User: The target is eukaryotic translation initiation factor 5A from Mesangiospermae.

Target sequence: MSDEEHHFESKADAGASKTYPQQAGTIRKNGYIVIKGRPCKVVEVSTSKTGKHGHAKCHFVGIDIFTAKKLEDIVPSSHNCDVPHVNRTDYQLIDISEDGFVSLLTENGNTKDDLRLPTDDSLLAQIKDGFAEGKDLVVSVMSAMGEEQICSLKDIGPK

Starting minibinder: LANLSSRELIRLYRFLKRELRRARRAAAENGDHSDADDEIAVIRRLMRIVLRLIAEYWMAYLRAQ

This is the structural model for those sequences.
Amino acid sequence: MSDEEHHFESKADAGASKTYPQQAGTIRKNGYIVIKGRPCKVVEVSTSKTGKHGHAKCHFVGIDIFTAKKLEDIVPSSHNCDVPHVNRTDYQLIDISEDGFVSLLTENGNTKDDLRLPTDDSLLAQIKDGFAEGKDLVVSVMSAMGEEQICSLKDIGPK
Amino acid sequence: LANLSSRELIRLYRFLKRELRRARRAAAENGDHSDADDEIAVIRRLMRIVLRLIAEYWMAYLRAQ
Repeated sequence: MSDEEHHFESKADAGASKTYPQQAGTIRKNGYIVIKGRPCKVVEVSTSKTGKHGHAKCHFVGIDIFTAKKLEDIVPSSHNCDVPHVNRTDYQLIDISEDGFVSLLTENGNTKDDLRLPTDDSLLAQIKDGFAEGKDLVVSVMSAMGEEQICSLKDIGPK
Repeated sequence: LANLSSRELIRLYRFLKRELRRARRAAAENGDHSDADDEIAVIRRLMRIVLRLIAEYWMAYLRAQ
């Protein structure tokens, strides 16, 4: 399988387990689940049973937390699913490069330079406009399963 | 580095980053890098100082949460 995107993956969670097992029947709306290898936020869970003595099956509808694509899966309620560790880290935005990469200030005084501006048009415009106006901006970076993406923005100045 | 605002510090960081890029390009073109290495070292030191000052604003933000 060609995986040109592997060398652009975040270093988040590289030294720790990317997922943990959880029984399908215990996974709830607003939780997380891996569907087709993708970290998804669960937006709908339903259960069904075939016949009076049939095994319950869980139907998950999830939204890929990075691509926003809808994904679905049906698993027996007694089976384990993979659940991703999802982390959110805030960074101060200190530069936007001409090629669309950003420089983020880490807590230890270093820069994180390996992320691109988000592809969501509204968030992209807010970041670019706010930075050009000289606002003090904090971005939130979501990370899971070796991927990272800027997912939201806060204006922390002038305070 | 008097009491610059975070906006001013970020502008200075961005300026120093551009200067660092320029200095590195000049060093690559010349092949003789003694003066260029000195300039690069000065720019890097200034960038570290500026990043520390920006981080002080970030730490103030964290304490307010």

All structures and outcomes discussed here are computed predictions, plausible but untested by experiment.

What does the substitution S6N, in the binder's first helix, do in the opening round?

Expert: The calculation favors it, so it becomes the reference, the design on which new substitutions are made. S6 hydrogen-bonds to target D136. N6 keeps that bond, rests against D136 and also bonds to target Q92, probably because its longer amide side chain can bridge the two.

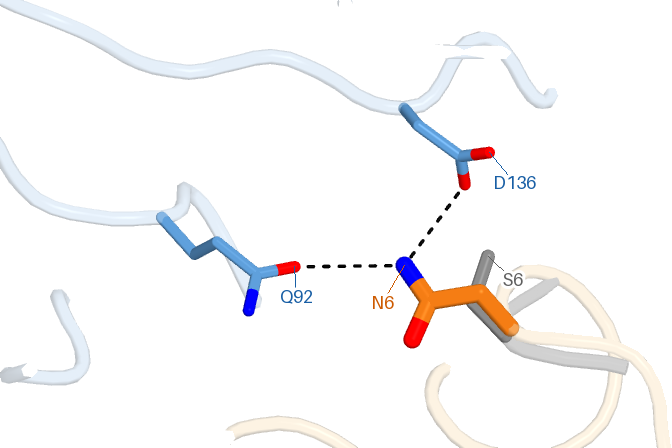
S6N beside target Q92 and D136, with the old side chain gray, the new one orange and target residues blue. Each close-up shows one of several predicted models, with close polar atoms joined by dashes; some don't hold up in repeat predictions, and the text doesn't count them.

User: What about W58F and M59R in the second helix?

Expert: The pair is favored and joins the reference. F58 covers the same target patch as W58 (D90, Y91, Q92, T106, E107 and V138), giving up only I156. R59 lies against target E107, as M59 does, and adds a hydrogen bond to its backbone. Binder Y61 also gains a bond to target K154. This round cannot divide the credit between the substitutions.

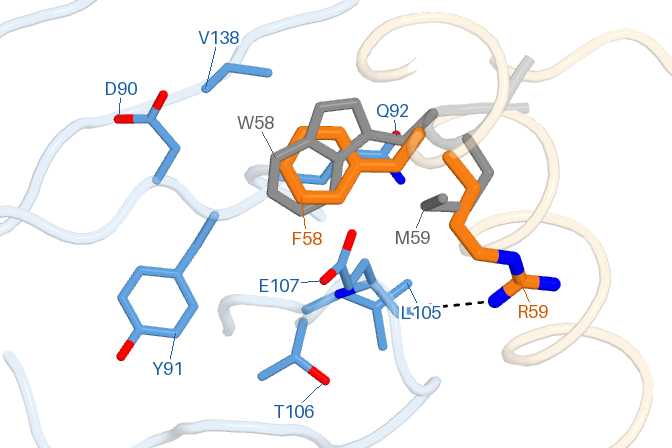
W58F and M59R with target D90, Y91, Q92, E107 and V138.

User: And R59N with Y61V, further along that helix?

Expert: This is disfavored, and the reference stands. N59 loses hold of target E107. V61 still meets target I156 but has no hydroxyl to bond with K154, and binder N6 loses its bond to target Q92. Both new side chains may be too short to reach the old polar partners.

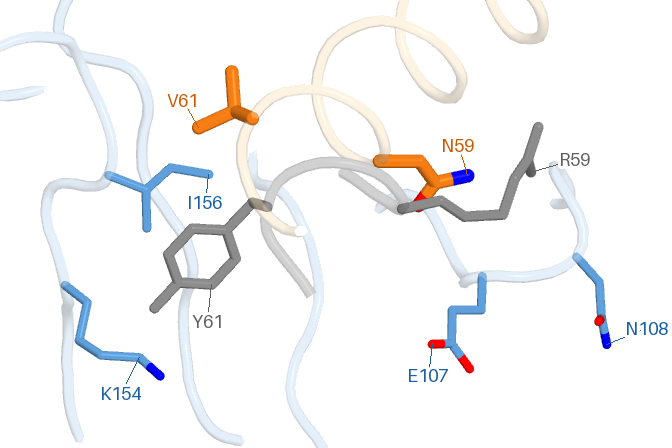
R59N and Y61V near target E107, K154 and I156.

User: How do R14Q in the first helix and A55R in the second fare?

Expert: The calculation strongly disfavors them. Q14 stays against target F131, but the salt bridge to target D95 becomes an ordinary hydrogen bond. Where A55 only grazes the target, R55 presses against E107, N108 and G109 and bonds to the N108 backbone. The lost charge pairing may outweigh those gains, or arginine may crowd the site.

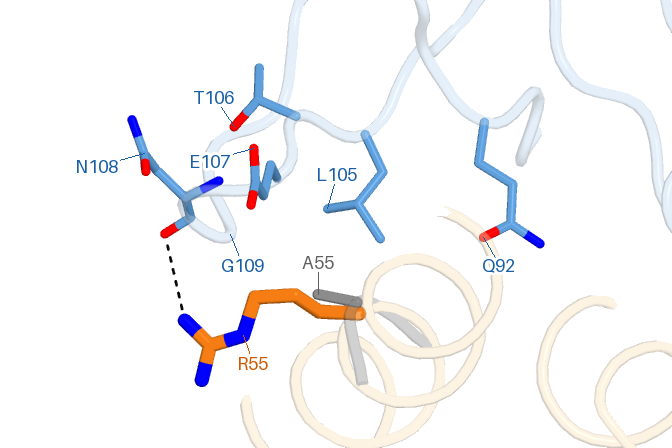
A55R beside target E107, N108 and G109.

User: What happens with R7W and V10's counterpart change, I10V, in the first helix, plus I54L in the second?

Expert: Together they are favored, and all three are carried forward. W7 takes over R7's contact with target G134, and V10 keeps I10's hydrophobic contacts with target I94 and F131. L54 sits more loosely than I54, losing a backbone bond to target Q92 and firm contact with L105. Binder R14 gains a bond to the backbone of target I96, but the contacts do not clearly explain the improvement.

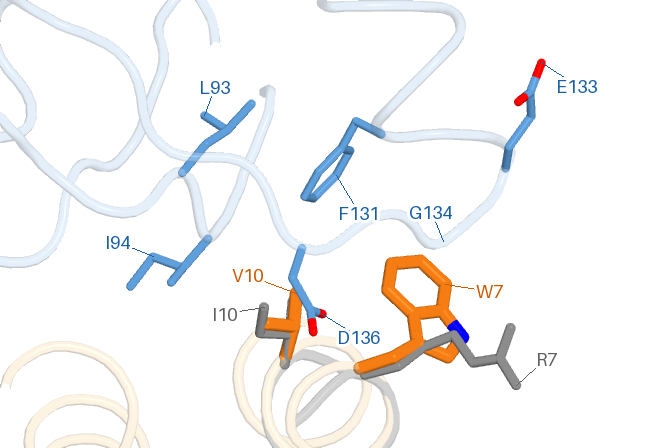
R7W and I10V with target I94, F131 and G134.

User: Next, L51M and Y57A in the second helix, with Q65D at the binder's tip?

Expert: That set is heavily disfavored. M51 shifts from target T111 to L105, and D65 loses a faint contact with target K154. A57 gives up the tyrosine's hydrogen bond to target D136 and its packing against D136 and I156. Removing that ring looks like the main cost, though it is not tested alone.

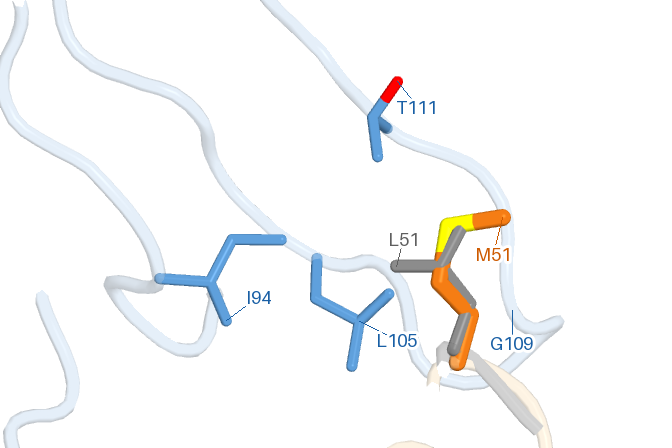
L51M near target L105 and T111.

User: What does Y13P do in the first helix?

Expert: It is disfavored by a wide margin. P13 still touches target I94, as Y13 does, but contacts along the helix rearrange: binder N6 loses its bonds to target Q92 and D136, while binder R11 and R14 find new backbone partners. Proline cannot donate a helical hydrogen bond, so it probably distorts the helix.

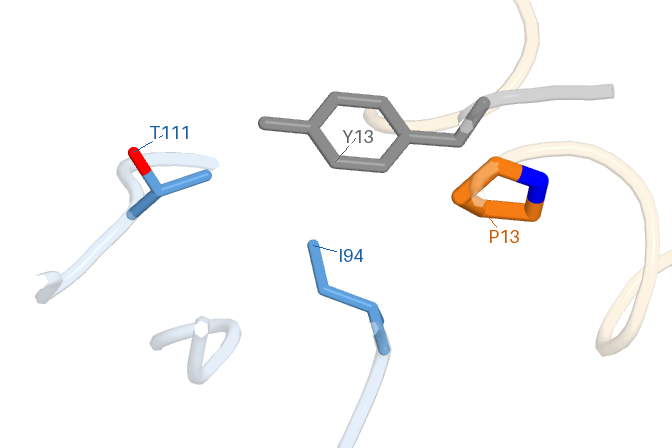
Y13P with target I94 and T111.

User: How about F58R?

Expert: The calculation strongly disfavors it. The phenyl ring's broad contact gives way to light brushes with target D90, Q92, V138 and I156, and neighboring binder Y57 loses target D136 and I156. A flexible, charged chain seems a poor replacement for a flat ring here, even with acidic residues nearby.

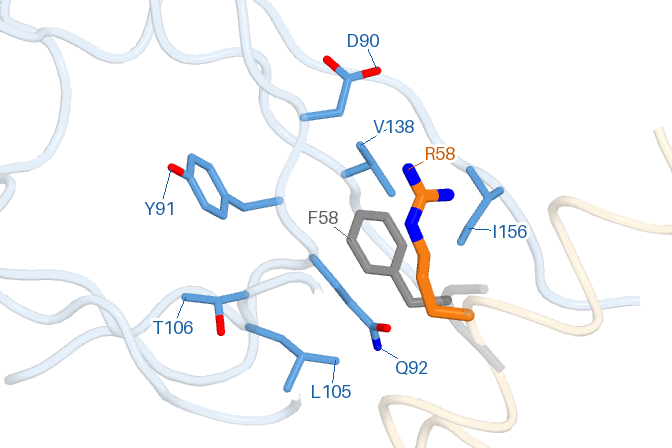
F58R among target D90, Q92, V138 and I156.

User: And N6A with K17E, both in the first helix?

Expert: These are sharply disfavored. A6 cannot make the side-chain bonds to target Q92 and D136. K17 forms a salt bridge with target D95 and a hydrogen bond to S103, whereas E17 makes neither and puts a negative charge beside D95. Repulsion and lost bonds probably both contribute.

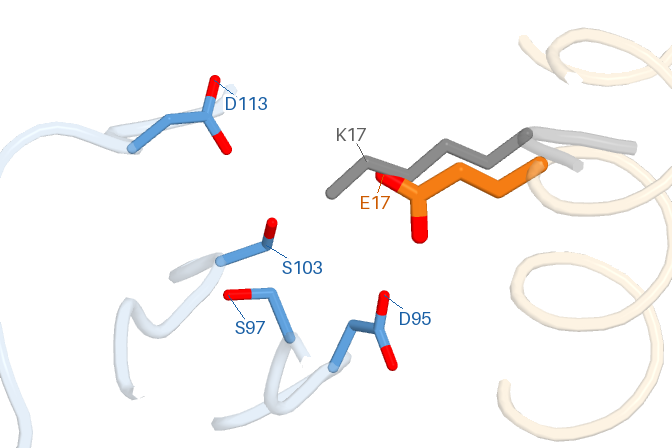
K17E near target D95 and S103.

User: What comes of V10A, Y13S and Y57D?

Expert: This round is also strongly disfavored. A10 no longer holds target I94 and F131, S13 scarcely reaches I94, and D57 loses target D136 and I156. The salt bridge from binder R14 to target D95 disappears too. The smaller side chains likely leave hydrophobic surface uncovered, and D57 may be repelled by D136.

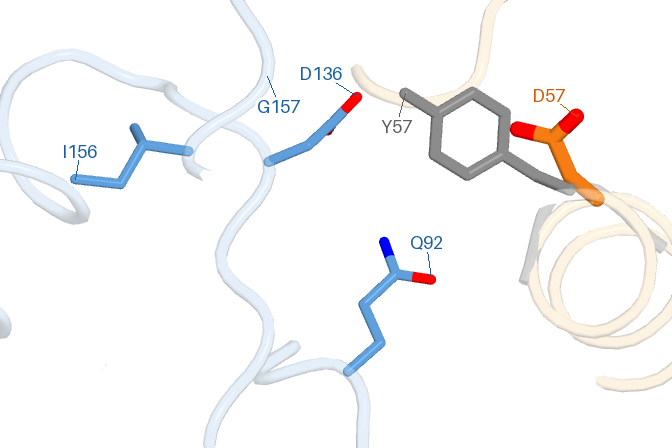
Y57D beside target D136 and I156.

User: What about A55S alone?

Expert: The calculation rates it about level with the reference, which keeps A55. Both side chains only skim target L105, T106, E107 and G109, and the added hydroxyl finds no steady bonding partner on the target. Either small residue appears to fit.

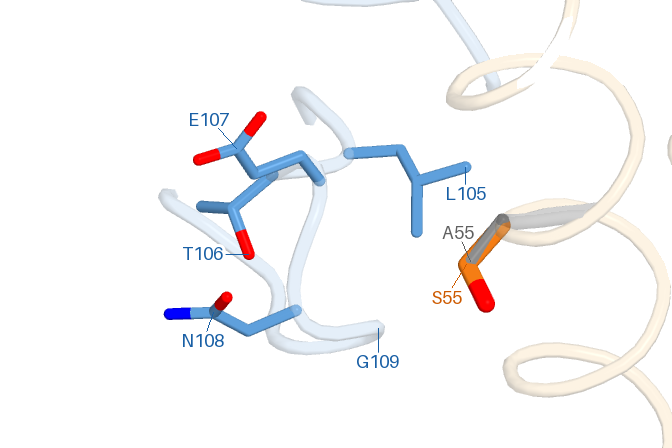
A55S alongside target L105 through G109.

User: Suppose A55S comes with K17T and F58Y?

Expert: That combination is disfavored. T17 loses the links to target D95 and S103. Y58 keeps target E107 and V138 and reaches I156, but leaves D90, Y91, Q92 and T106, while binder Y61 loses target V138 and K154. Since A55S alone changes little, the cost probably comes from K17T, F58Y or both.

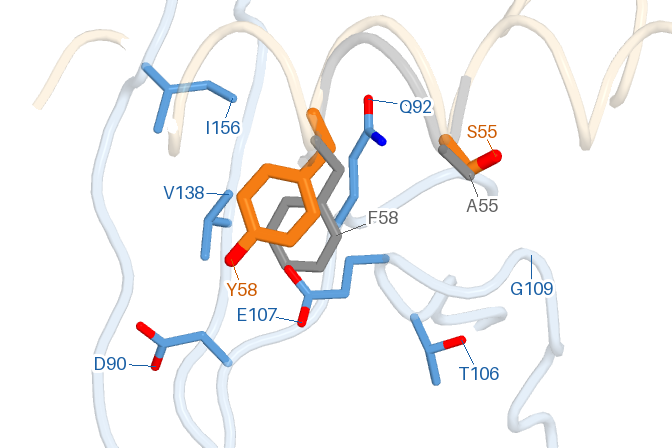
F58Y and A55S with target Q92, E107, V138 and I156.

User: How do L51Y and Y57P turn out?

Expert: They are heavily disfavored. In the reference, L51 meets target T111 and Y57 engages target D136 and I156. The variant cannot be placed reliably on the target, so its contacts are unknown. Proline may disrupt the second helix, and the bulkier Y51 could also interfere.

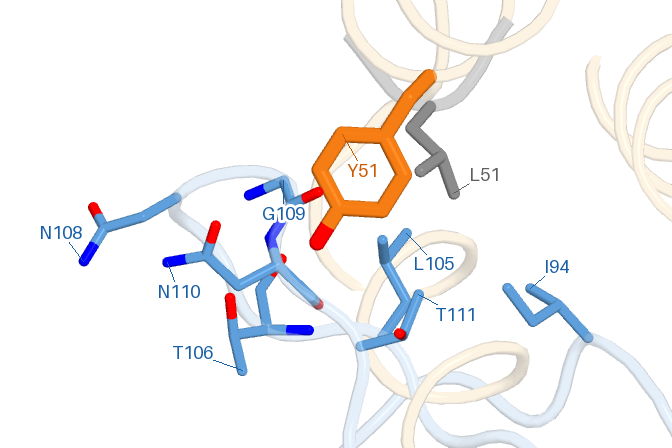
L51Y, overlaid on the reference pose, near target L105, G109 and T111.

User: What about N6Q, K17L and L51K?

Expert: The calculation disfavors them by a large margin. Q6 touches target D136 but lacks N6's hydrogen bonds to it and to Q92. Uncharged L17 cannot pair with target D95 or bond to S103. K51 trades packing against target T111 for a hydrogen bond to it and contact with L105, which apparently does not compensate.

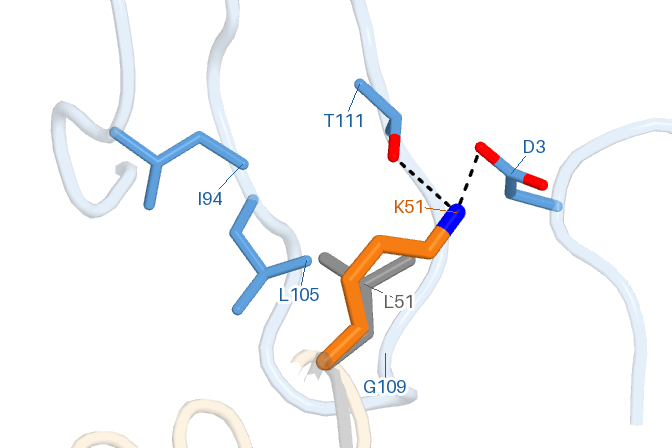
L51K with target I94, L105 and T111.

User: What if F58W restores the starting residue?

Expert: It is disfavored, so F58 stays. W58 covers much the same target patch, exchanging T106 for L105, but binder Y57 loses target D136 and binder R14 loses its bond to target I96. The larger ring may nudge other side chains out of position. This suggests that W58F contributed to the earlier gain with M59R.

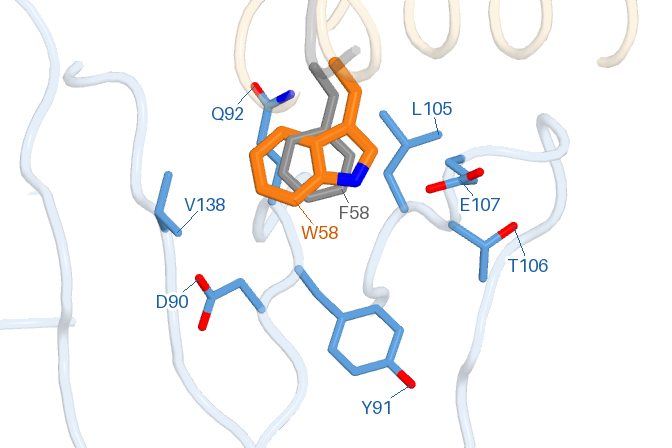
F58W among target Y91, Q92, L105, E107 and V138.

User: And F58D?

Expert: Aspartate is strongly disfavored. D58 leaves the ring's target partners and rests only against L105. The whole binder shifts, making some new contacts while its Y57 loses target D136. A short acidic side chain probably cannot cover this patch and may be repelled by target D90 and E107.

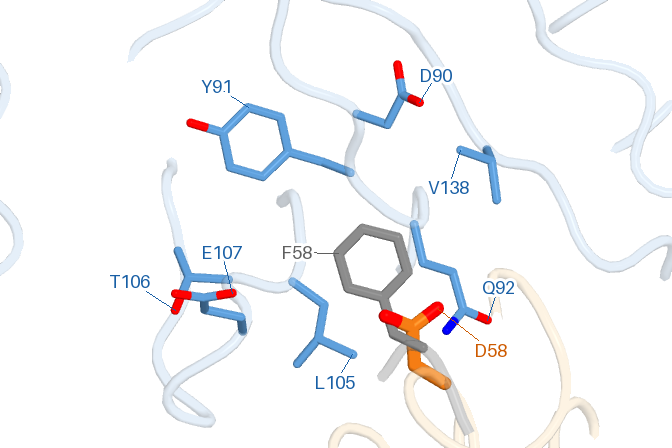
F58D with target D90, L105, E107 and V138.

User: What do F58L, Y61R and L62V do together in the second helix?

Expert: The calculation strongly disfavors the trio. L58 makes only glancing contacts, V62 loses target E107, and binder Y57 comes away from target D136 and I156. R61 gives up target V138 and K154 but gains a salt bridge to D136 and bonds to the backbone of I156, G157 and K159. These polar links seem unable to make up for the lost packing.

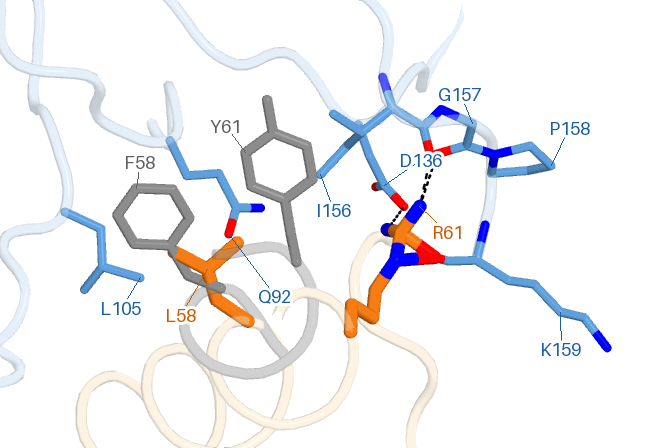
F58L and Y61R near target Q92, D136, I156 and K159.

User: Which design comes out best overall, and what does this target want from a binder?

Expert: The best is the reference from the fifth round, carrying S6N, R7W, I10V, I54L, W58F and M59R. The calculation greatly favors it over the start and predicts its interface with confidence.

Final sequence: LANLSNWELVRLYRFLKRELRRARRAAAENGDHSDADDEIAVIRRLMRIVLRLLAEYFRAYLRAQ

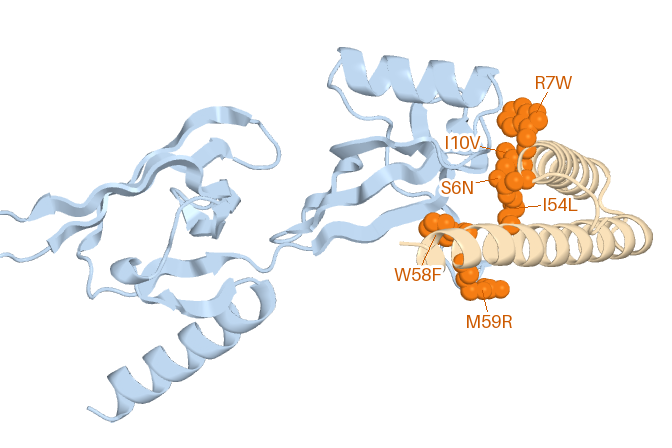
The final complex, with the target pale blue, the binder pale orange and side chains that differ from the start as orange spheres.

On the binder's first helix, the predictions favor asparagine at 6 to bridge target Q92 and D136, hydrophobic bulk at 10 and 13 over the target's I94 and F131 patch, and positive charges at 14 and 17 around target D95.

On the second helix, they favor phenylalanine at 58, spread across the target surface around Y91, Q92 and V138. Tyrosines at 57 and 61 appear useful for combining packing against target I156 with hydrogen bonds to D136 and K154, while binder R59 and L62 hold target E107 and binder L51 meets target T111. Alanine or serine suits position 55. Much of this rests on grouped substitutions, with the most direct evidence at positions 6 and 58.

The predictions argue against proline within these helices, acidic side chains facing target D95 or D136, trimming the interface tyrosines, and a charge or a larger ring at 58. They also suggest that extra hydrogen bonds elsewhere seldom repay the loss of aromatic packing or of the salt bridges to target D95.